# Designing a helical minibinder for UPF0235 protein COY37_10660

The target is UPF0235 protein COY37_10660 from Actinomycetota, or possibly one domain of it.

Target sequence: MYASPYSNGTLLNVWIQPRASRTIIVGVHGDSIKIAVKSPPVEGKANEECIELLSHILGLPKRQLAIKSGHQGRHKTIYIEGMTPEKIVAGLEGAMKGM

Its binding site combines strand residues Trp15, His29, Ser32, Lys68, Ser69, His75 and Thr77 with two loop segments, Gly30–Asp31 and Gly70–Arg74. The binder has 94 residues, meets the site with two helices and carries every mutation described.

Starting binder: SRVRRLRRRVGEMIPELKEDMDELAEKVKGSKELRRRLREFVEKVDDVVEAIYDEEEESGGNPSEEQLREGIRALEELKREFEELKRELLRELQ

A model of the two together, with the target as the first chain:
Amino acid sequence: MYASPYSNGTLLNVWIQPRASRTIIVGVHGDSIKIAVKSPPVEGKANEECIELLSHILGLPKRQLAIKSGHQGRHKTIYIEGMTPEKIVAGLEGAMKGM
Amino acid sequence: SRVRRLRRRVGEMIPELKEDMDELAEKVKGSKELRRRLREFVEKVDDVVEAIYDEEEESGGNPSEEQLREGIRALEELKREFEELKRELLRELQ
Repeated sequence: MYASPYSNGTLLNVWIQPRASRTIIVGVHGDSIKIAVKSPPVEGKANEECIELLSHILGLPKRQLAIKSGHQGRHKTIYIEGMTPEKIVAGLEGAMKGM
Repeated sequence: SRVRRLRRRVGEMIPELKEDMDELAEKVKGSKELRRRLREFVEKVDDVVEAIYDEEEESGGNPSEEQLREGIRALEELKREFEELKRELLRELQ
């Protein structure tokens, strides 16, 4: 499961696919949610675009989302403060269906 | 169950290794050559993680105990390789 309880929120396992034609939630990939981003895999840009997408979909300010691990590379964990795994899954599934 | 415990172990090992690689990345960020060598290793790690995820998808989300143990062994080997790389890169910073 790609979302699990952690501290006062949720840890989200993410697999980033950079240089995509669209920035979207692609679907489940193993134990992660795969997120395509348009940004190149230059450090910081893909991470920021991922955070912006999640912030928008979940309706949370960016300060409630932080990369906990995997600042480099494709696999990351993102801490999302103040939202349960169930609500996050529902929001992401909704975004996948709207795409 | 044993499968659930092994899945949890895999799920913990990946971010643990990623955190360690993040820490080394901060230490070598001032060297283009050392950053490049670390990025190559991160790519190798991600290839192994992708293979683990591909196996999980092929089993419909129900990987066997053997598949999970193979994934753990691969992650343990990556951790050992990382420790060697870390020693090399930190030595070259001096």

All structures and binding outcomes here are predicted by computation, not measured. Each trial is compared with the working design, the best so far.

## 1. What does p.Pro15Phe/p.Lys18Asn do?

On binder helix 1, Pro15 touches target Thr77, while Lys18 lies against Ser69, Gly70 and His75 and hydrogen-bonds to the Gln72 backbone. The result is a predicted gain, and both mutations are kept. Phe15 spreads across target Lys68, Ser69 and Thr77, and Asn18 bonds to His75's backbone and side chain. Together these probably outweigh the salt bridges lost to target Lys68 and Arg74.

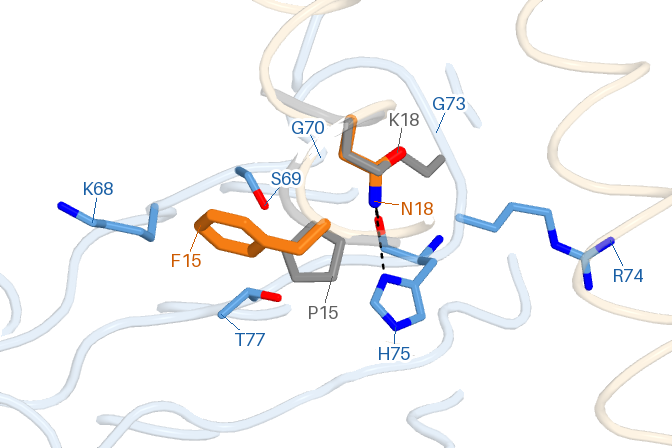
Binder p.Pro15Phe/p.Lys18Asn near target Lys68, Ser69, His75 and Thr77, with old side chains gray, new ones orange and target residues blue. In every panel, a dashed line is a polar contact in that particular model; some don't hold up in repeat predictions, and the text doesn't count them.

## 2. How does p.Glu56Ala/p.Glu57Asn fare?

On binder helix 2, Glu56 rests on target Gly30 near the like-charged Asp31, and Glu57 hydrogen-bonds to His29. A predicted gain brings both mutations into the working design. Ala56 makes no lasting contact, while Asn57 bonds to target His29 and the Gly30 backbone. Relief of charge repulsion plausibly helps.

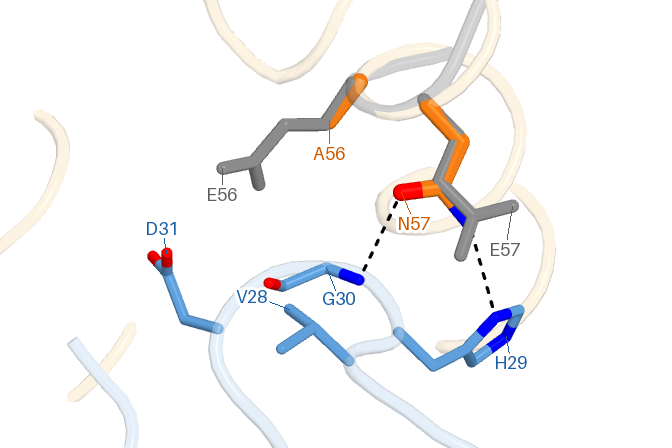
Binder p.Glu56Ala/p.Glu57Asn beside target His29, Gly30 and Asp31.

## 3. What follows from p.Asp46Thr/p.Asn57Leu?

Binder Asp46, on helix 2, contacts target Gly73 and Arg74 and bonds to the latter's backbone; Asn57 bonds to His29 and Gly30. The predicted loss is large. Thr46 merely rests against target Arg74, and Leu57 only grazes His29. Losing hydrogen bonds at both positions is the likely cause.

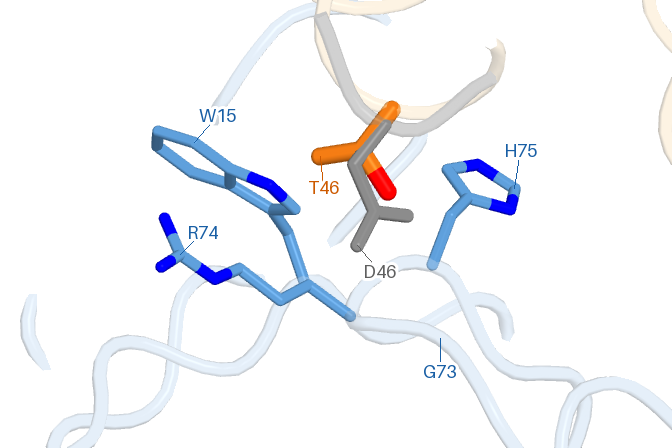
Binder p.Asp46Thr with target Gly73, Arg74 and His75.

## 4. What happens with p.Asp22Ile/p.Arg39Ala?

Binder Asp22, on helix 1, hydrogen-bonds to the target backbone from Gly70 to Gln72 and to the His71 side chain. Binder Arg39, on helix 2, has no stable partner on the target. This pair brings a large predicted loss, and the binder cannot be placed reliably. Suspicion falls on Ile22, whose hydrocarbon side chain cannot satisfy the loop's polar groups.

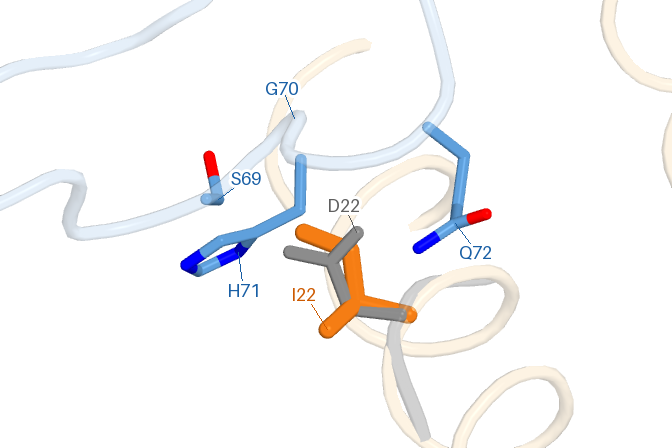
Binder p.Asp22Ile, overlaid on the earlier design's pose, with target Ser69 through Gln72.

## 5. Where does p.Glu19Lys/p.Val42Ala lead?

Glu19 on binder helix 1 brushes target Ser69, and Val42 on helix 2 leans on Gln72. A predicted loss follows. Both replacements keep those contacts, but binder Phe15 parts from target Lys68. Lys19 may repel that lysine, or the smaller Ala42 may support the loop less well.

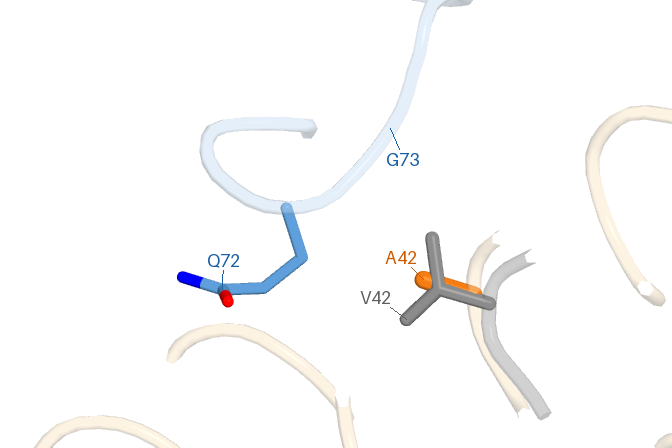
Binder p.Val42Ala beside target Gln72 and Gly73.

## 6. What is the effect of p.Glu50Lys/p.Asp54Met?

On binder helix 2, Glu50 sits against target Trp15, and Asp54 skims His29. The pair gives a predicted loss. Lys50 stays on target Trp15 and Met54 reaches both rings, but binder Tyr53 loses contact with them. Methionine may crowd the tyrosine, and a positive charge probably sits poorly near target Arg74.

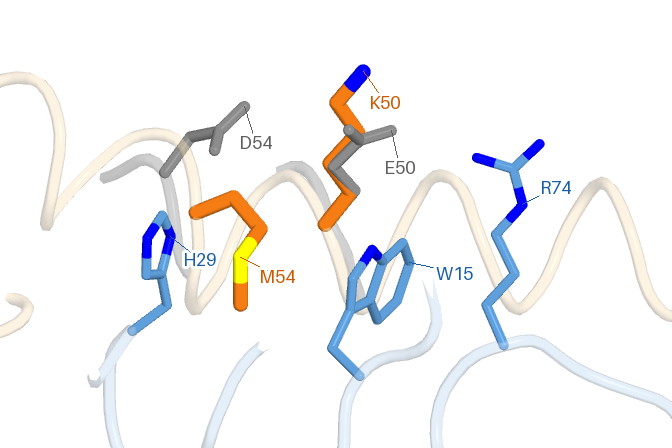
Binder p.Glu50Lys/p.Asp54Met with target Trp15, His29 and Arg74.

## 7. How does the design respond to p.Phe15Trp/p.Asn57Gly?

Binder Phe15 covers target Lys68, Ser69 and Thr77, while Asn57 bonds to His29 and Gly30. The outcome is a large predicted loss. The new tryptophan misses target Lys68, Gly57 makes no steady contact, and binder Asn18 and Tyr53 each lose a hydrogen bond. The bulkier ring may shift the binder, while glycine removes a polar anchor and tends to loosen helices.

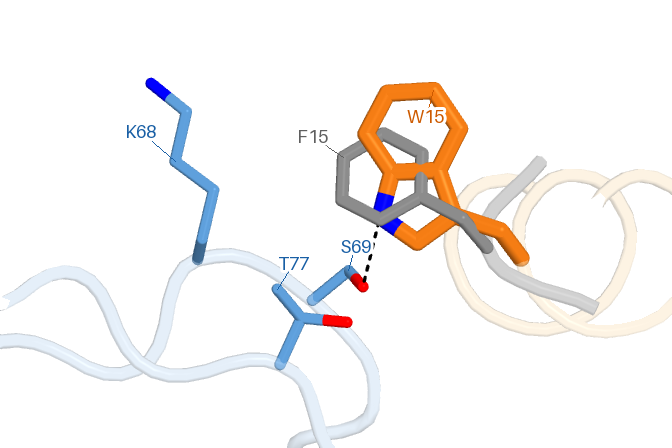
Binder p.Phe15Trp against target Lys68, Ser69 and Thr77.

## 8. What comes of p.Phe15Ile/p.Asp46His?

Binder Phe15 lies across target Lys68, Ser69 and Thr77, and Asp46 holds the Arg74 backbone. Replacing them produces a large predicted loss. No dependable binding arrangement emerges, so contacts cannot explain it. Branched isoleucine may be a poor substitute for a flat ring, and histidine may fit awkwardly against the loop.

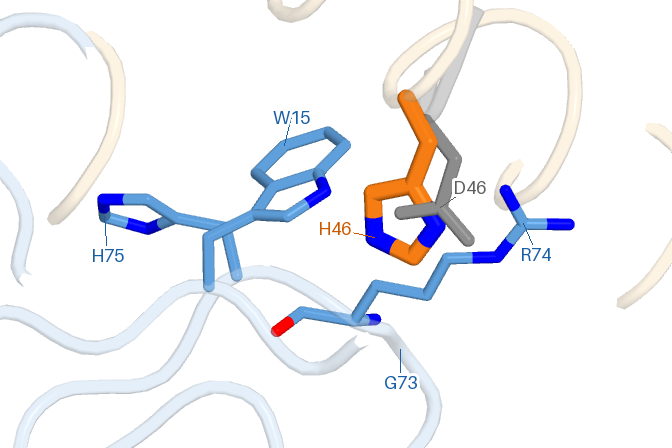
Binder p.Asp46His near target Gly73, Arg74 and His75.

## 9. What changes with p.Phe15His/p.Asn18Thr?

Beside binder Phe15 and its patch of target strand, Asn18 touches target Ser69 and Gly70 and hydrogen-bonds to His75. Here the predicted loss is large. His15 reaches only target Thr77, and Thr18 touches Ser69 and His75 without bonding. Reduced coverage and missing hydrogen bonds probably both contribute.

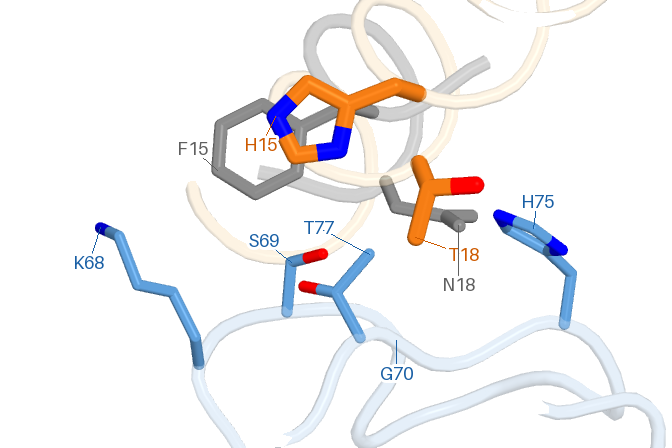
Binder p.Phe15His/p.Asn18Thr with target Lys68, Ser69, His75 and Thr77.

## 10. How does p.Arg39Ala/p.Asp54Leu compare?

Binder Arg39 makes no lasting target contact, and Asp54 only brushes target His29. The variant shows a predicted loss. Neither new residue engages the target, yet binder Tyr53 loses its contacts with target Trp15 and Ser32, suggesting an indirect effect. Ala39 allows a defined pose here, which points further toward Ile22 in trial 4.

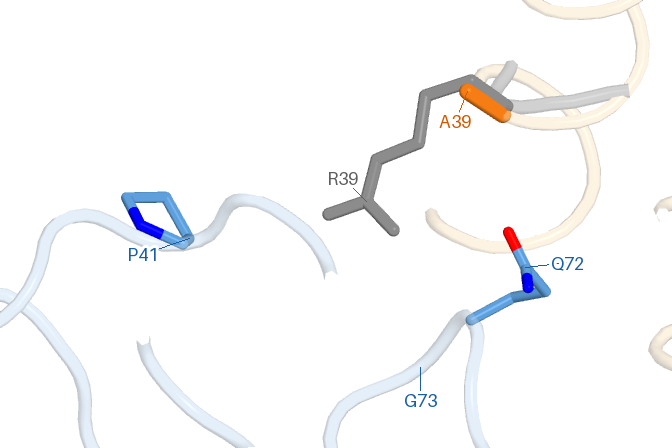
Binder p.Arg39Ala with target Pro41, Gln72 and Gly73.

## 11. What results from p.Asp46Gln/p.Ala56Tyr?

Binder Asp46 touches target Gly73 and bonds to the Arg74 backbone, whereas Ala56 has no steady partner. This is a predicted gain, and both mutations carry forward. Gln46 bonds to the backbone of both target Arg74 and His75, probably through its longer reach, and Tyr56 covers Gly30 and Asp31. Binder Arg7, on helix 1, now meets target Asp31, and binder Asp47 pairs with Arg74. Either mutation could account for the gain.

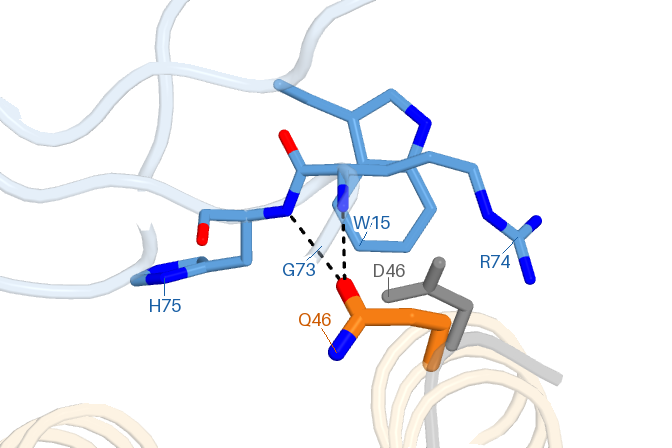
Binder p.Asp46Gln beside target Gly73, Arg74 and His75.

## 12. What does p.Asp47Ala/p.Tyr53Phe bring?

On binder helix 2, Asp47 forms a salt bridge with target Arg74. Binder Tyr53 nestles among target Trp15, His29, Gly30, Asp31 and His75, hydrogen-bonding to the last. A large predicted loss results. Phe53 keeps the packing but lacks the hydroxyl for that bond, and target Arg74 loses its bridges to binder positions 47 and 50. Both effects probably matter.

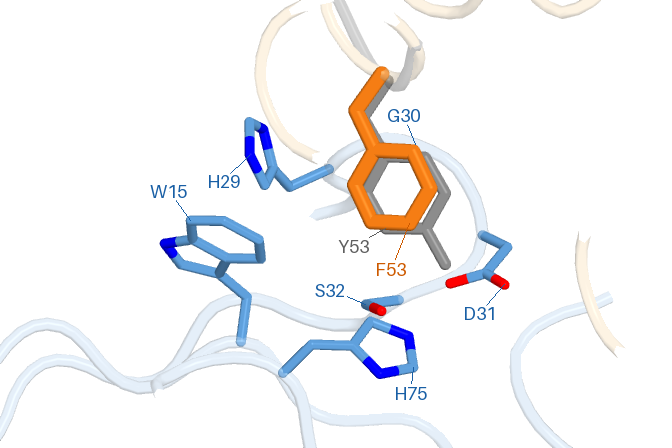
Binder p.Tyr53Phe among target Trp15, His29, Gly30, Asp31 and His75.

## 13. What about p.Glu43Arg/p.Tyr53Phe?

Glu43 on binder helix 2 pairs with target Arg74, and Tyr53 bonds to His75. Again the predicted loss is large. Phe53 cannot make that bond, and Arg43 likely repels target Arg74, which also loses binder Asp47 and Glu50. New hydrogen bonds to target Val28 and His29 do not compensate. Both Phe53 variants also disrupt salt bridges, so the hydroxyl's own contribution remains uncertain.

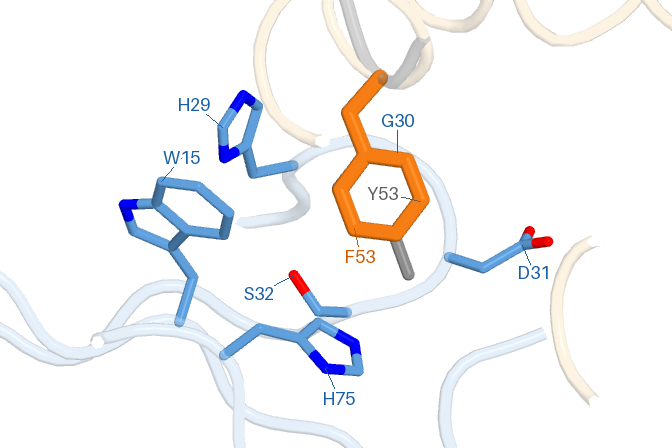
Binder p.Tyr53Phe with target Trp15, His29, Ser32 and His75.

## 14. How does p.Glu43Lys/p.Glu50Leu turn out?

Binder Glu43 and Glu50 both form salt bridges with target Arg74, and Glu50 also touches Trp15. The mutations cause a large predicted loss and leave the binder's placement uncertain. Removing these acids while adding a positive charge probably spoils the electrostatic match to that arginine.

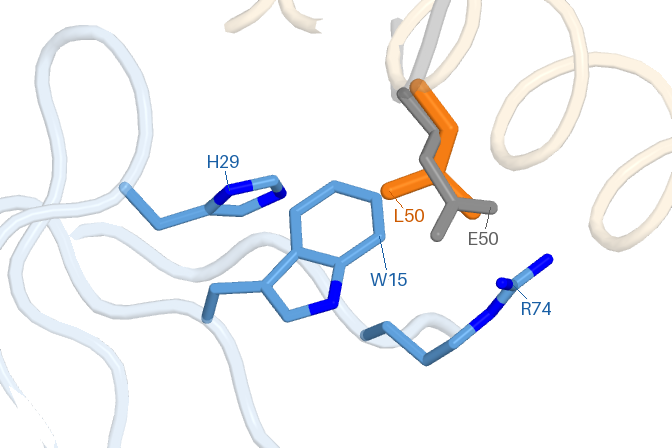
Binder p.Glu50Leu, overlaid on the earlier design's pose, with target Trp15, His29 and Arg74.

## 15. What does p.Arg7His/p.Glu43Leu change?

Binder Arg7 forms a salt bridge with target Asp31, as Glu43 does with Arg74. The answer is a predicted loss. His7 still touches and hydrogen-bonds to target Asp31, but Leu43 finds no partner, and binder Asp22 and Gln46 each lose a bond to the target backbone. Giving up the charge pairs is a likely reason.

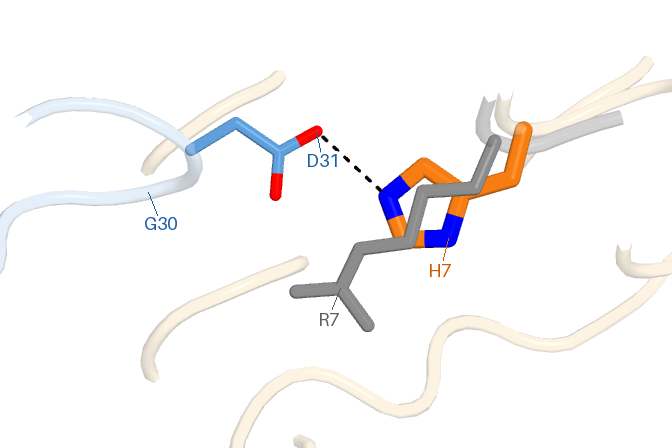
Binder p.Arg7His beside target Gly30 and Asp31.

## 16. What happens with p.Asp22His/p.Gln46Asn?

Binder Asp22 grips the target's Gly70–Gln72 backbone, and Gln46 bonds to that of Arg74 and His75. The pair incurs a large predicted loss. His22 touches target His71 and bonds to Gln72 but loses the backbone network, while Asn46 bonds only to Arg74, whose bridges to binder Asp47 and Glu50 vanish. Since similarly short Asp46 served earlier designs, His22 may be the greater problem.

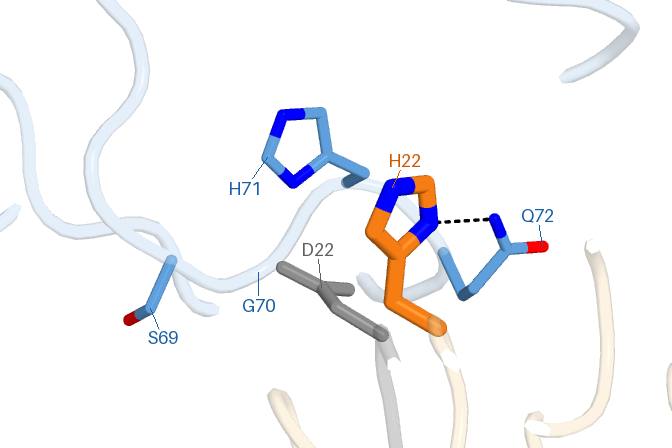
Binder p.Asp22His against target Ser69 through Gln72.

## What does this target want from a binder?

The best design comes from trial 11 and carries p.Pro15Phe/p.Lys18Asn/p.Asp46Gln/p.Glu56Tyr/p.Glu57Asn. It shows a large predicted gain over the start, with a confidently modelled interface.

Final binder: SRVRRLRRRVGEMIFELNEDMDELAEKVKGSKELRRRLREFVEKVQDVVEAIYDEYNESGGNPSEEQLREGIRALEELKREFEELKRELLRELQ

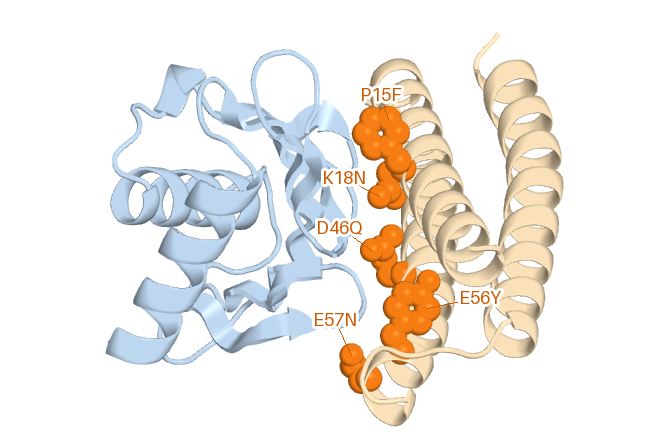
The final complex, with the target pale blue, the binder pale orange and side chains that differ from the start as orange spheres.

Because mutations come in pairs, individual preferences are inferences. On binder helix 1, the predictions favor Phe15 across the target's Lys68, Ser69 and Thr77, Asn18 bonding to His75, and a compact, acidic Asp22 holding the Gly70–Gln72 backbone. Binder Arg7 supplies a positive partner for target Asp31.

On helix 2, they favor acids at 43, 47 and 50 around target Arg74, and Gln46 reaching the adjacent backbone. Binder Tyr53 offers a ring for packing and a hydroxyl for target His75, Tyr56 covers Gly30 and Asp31, and polar Asn57 bonds to His29 and Gly30.

The predictions disfavor positive charge near target Arg74, an acid beside Asp31, bulky hydrophobic residues at binder position 54, and replacements that sacrifice the hydrogen bonds at binder positions 18, 22, 46, 53 and 57.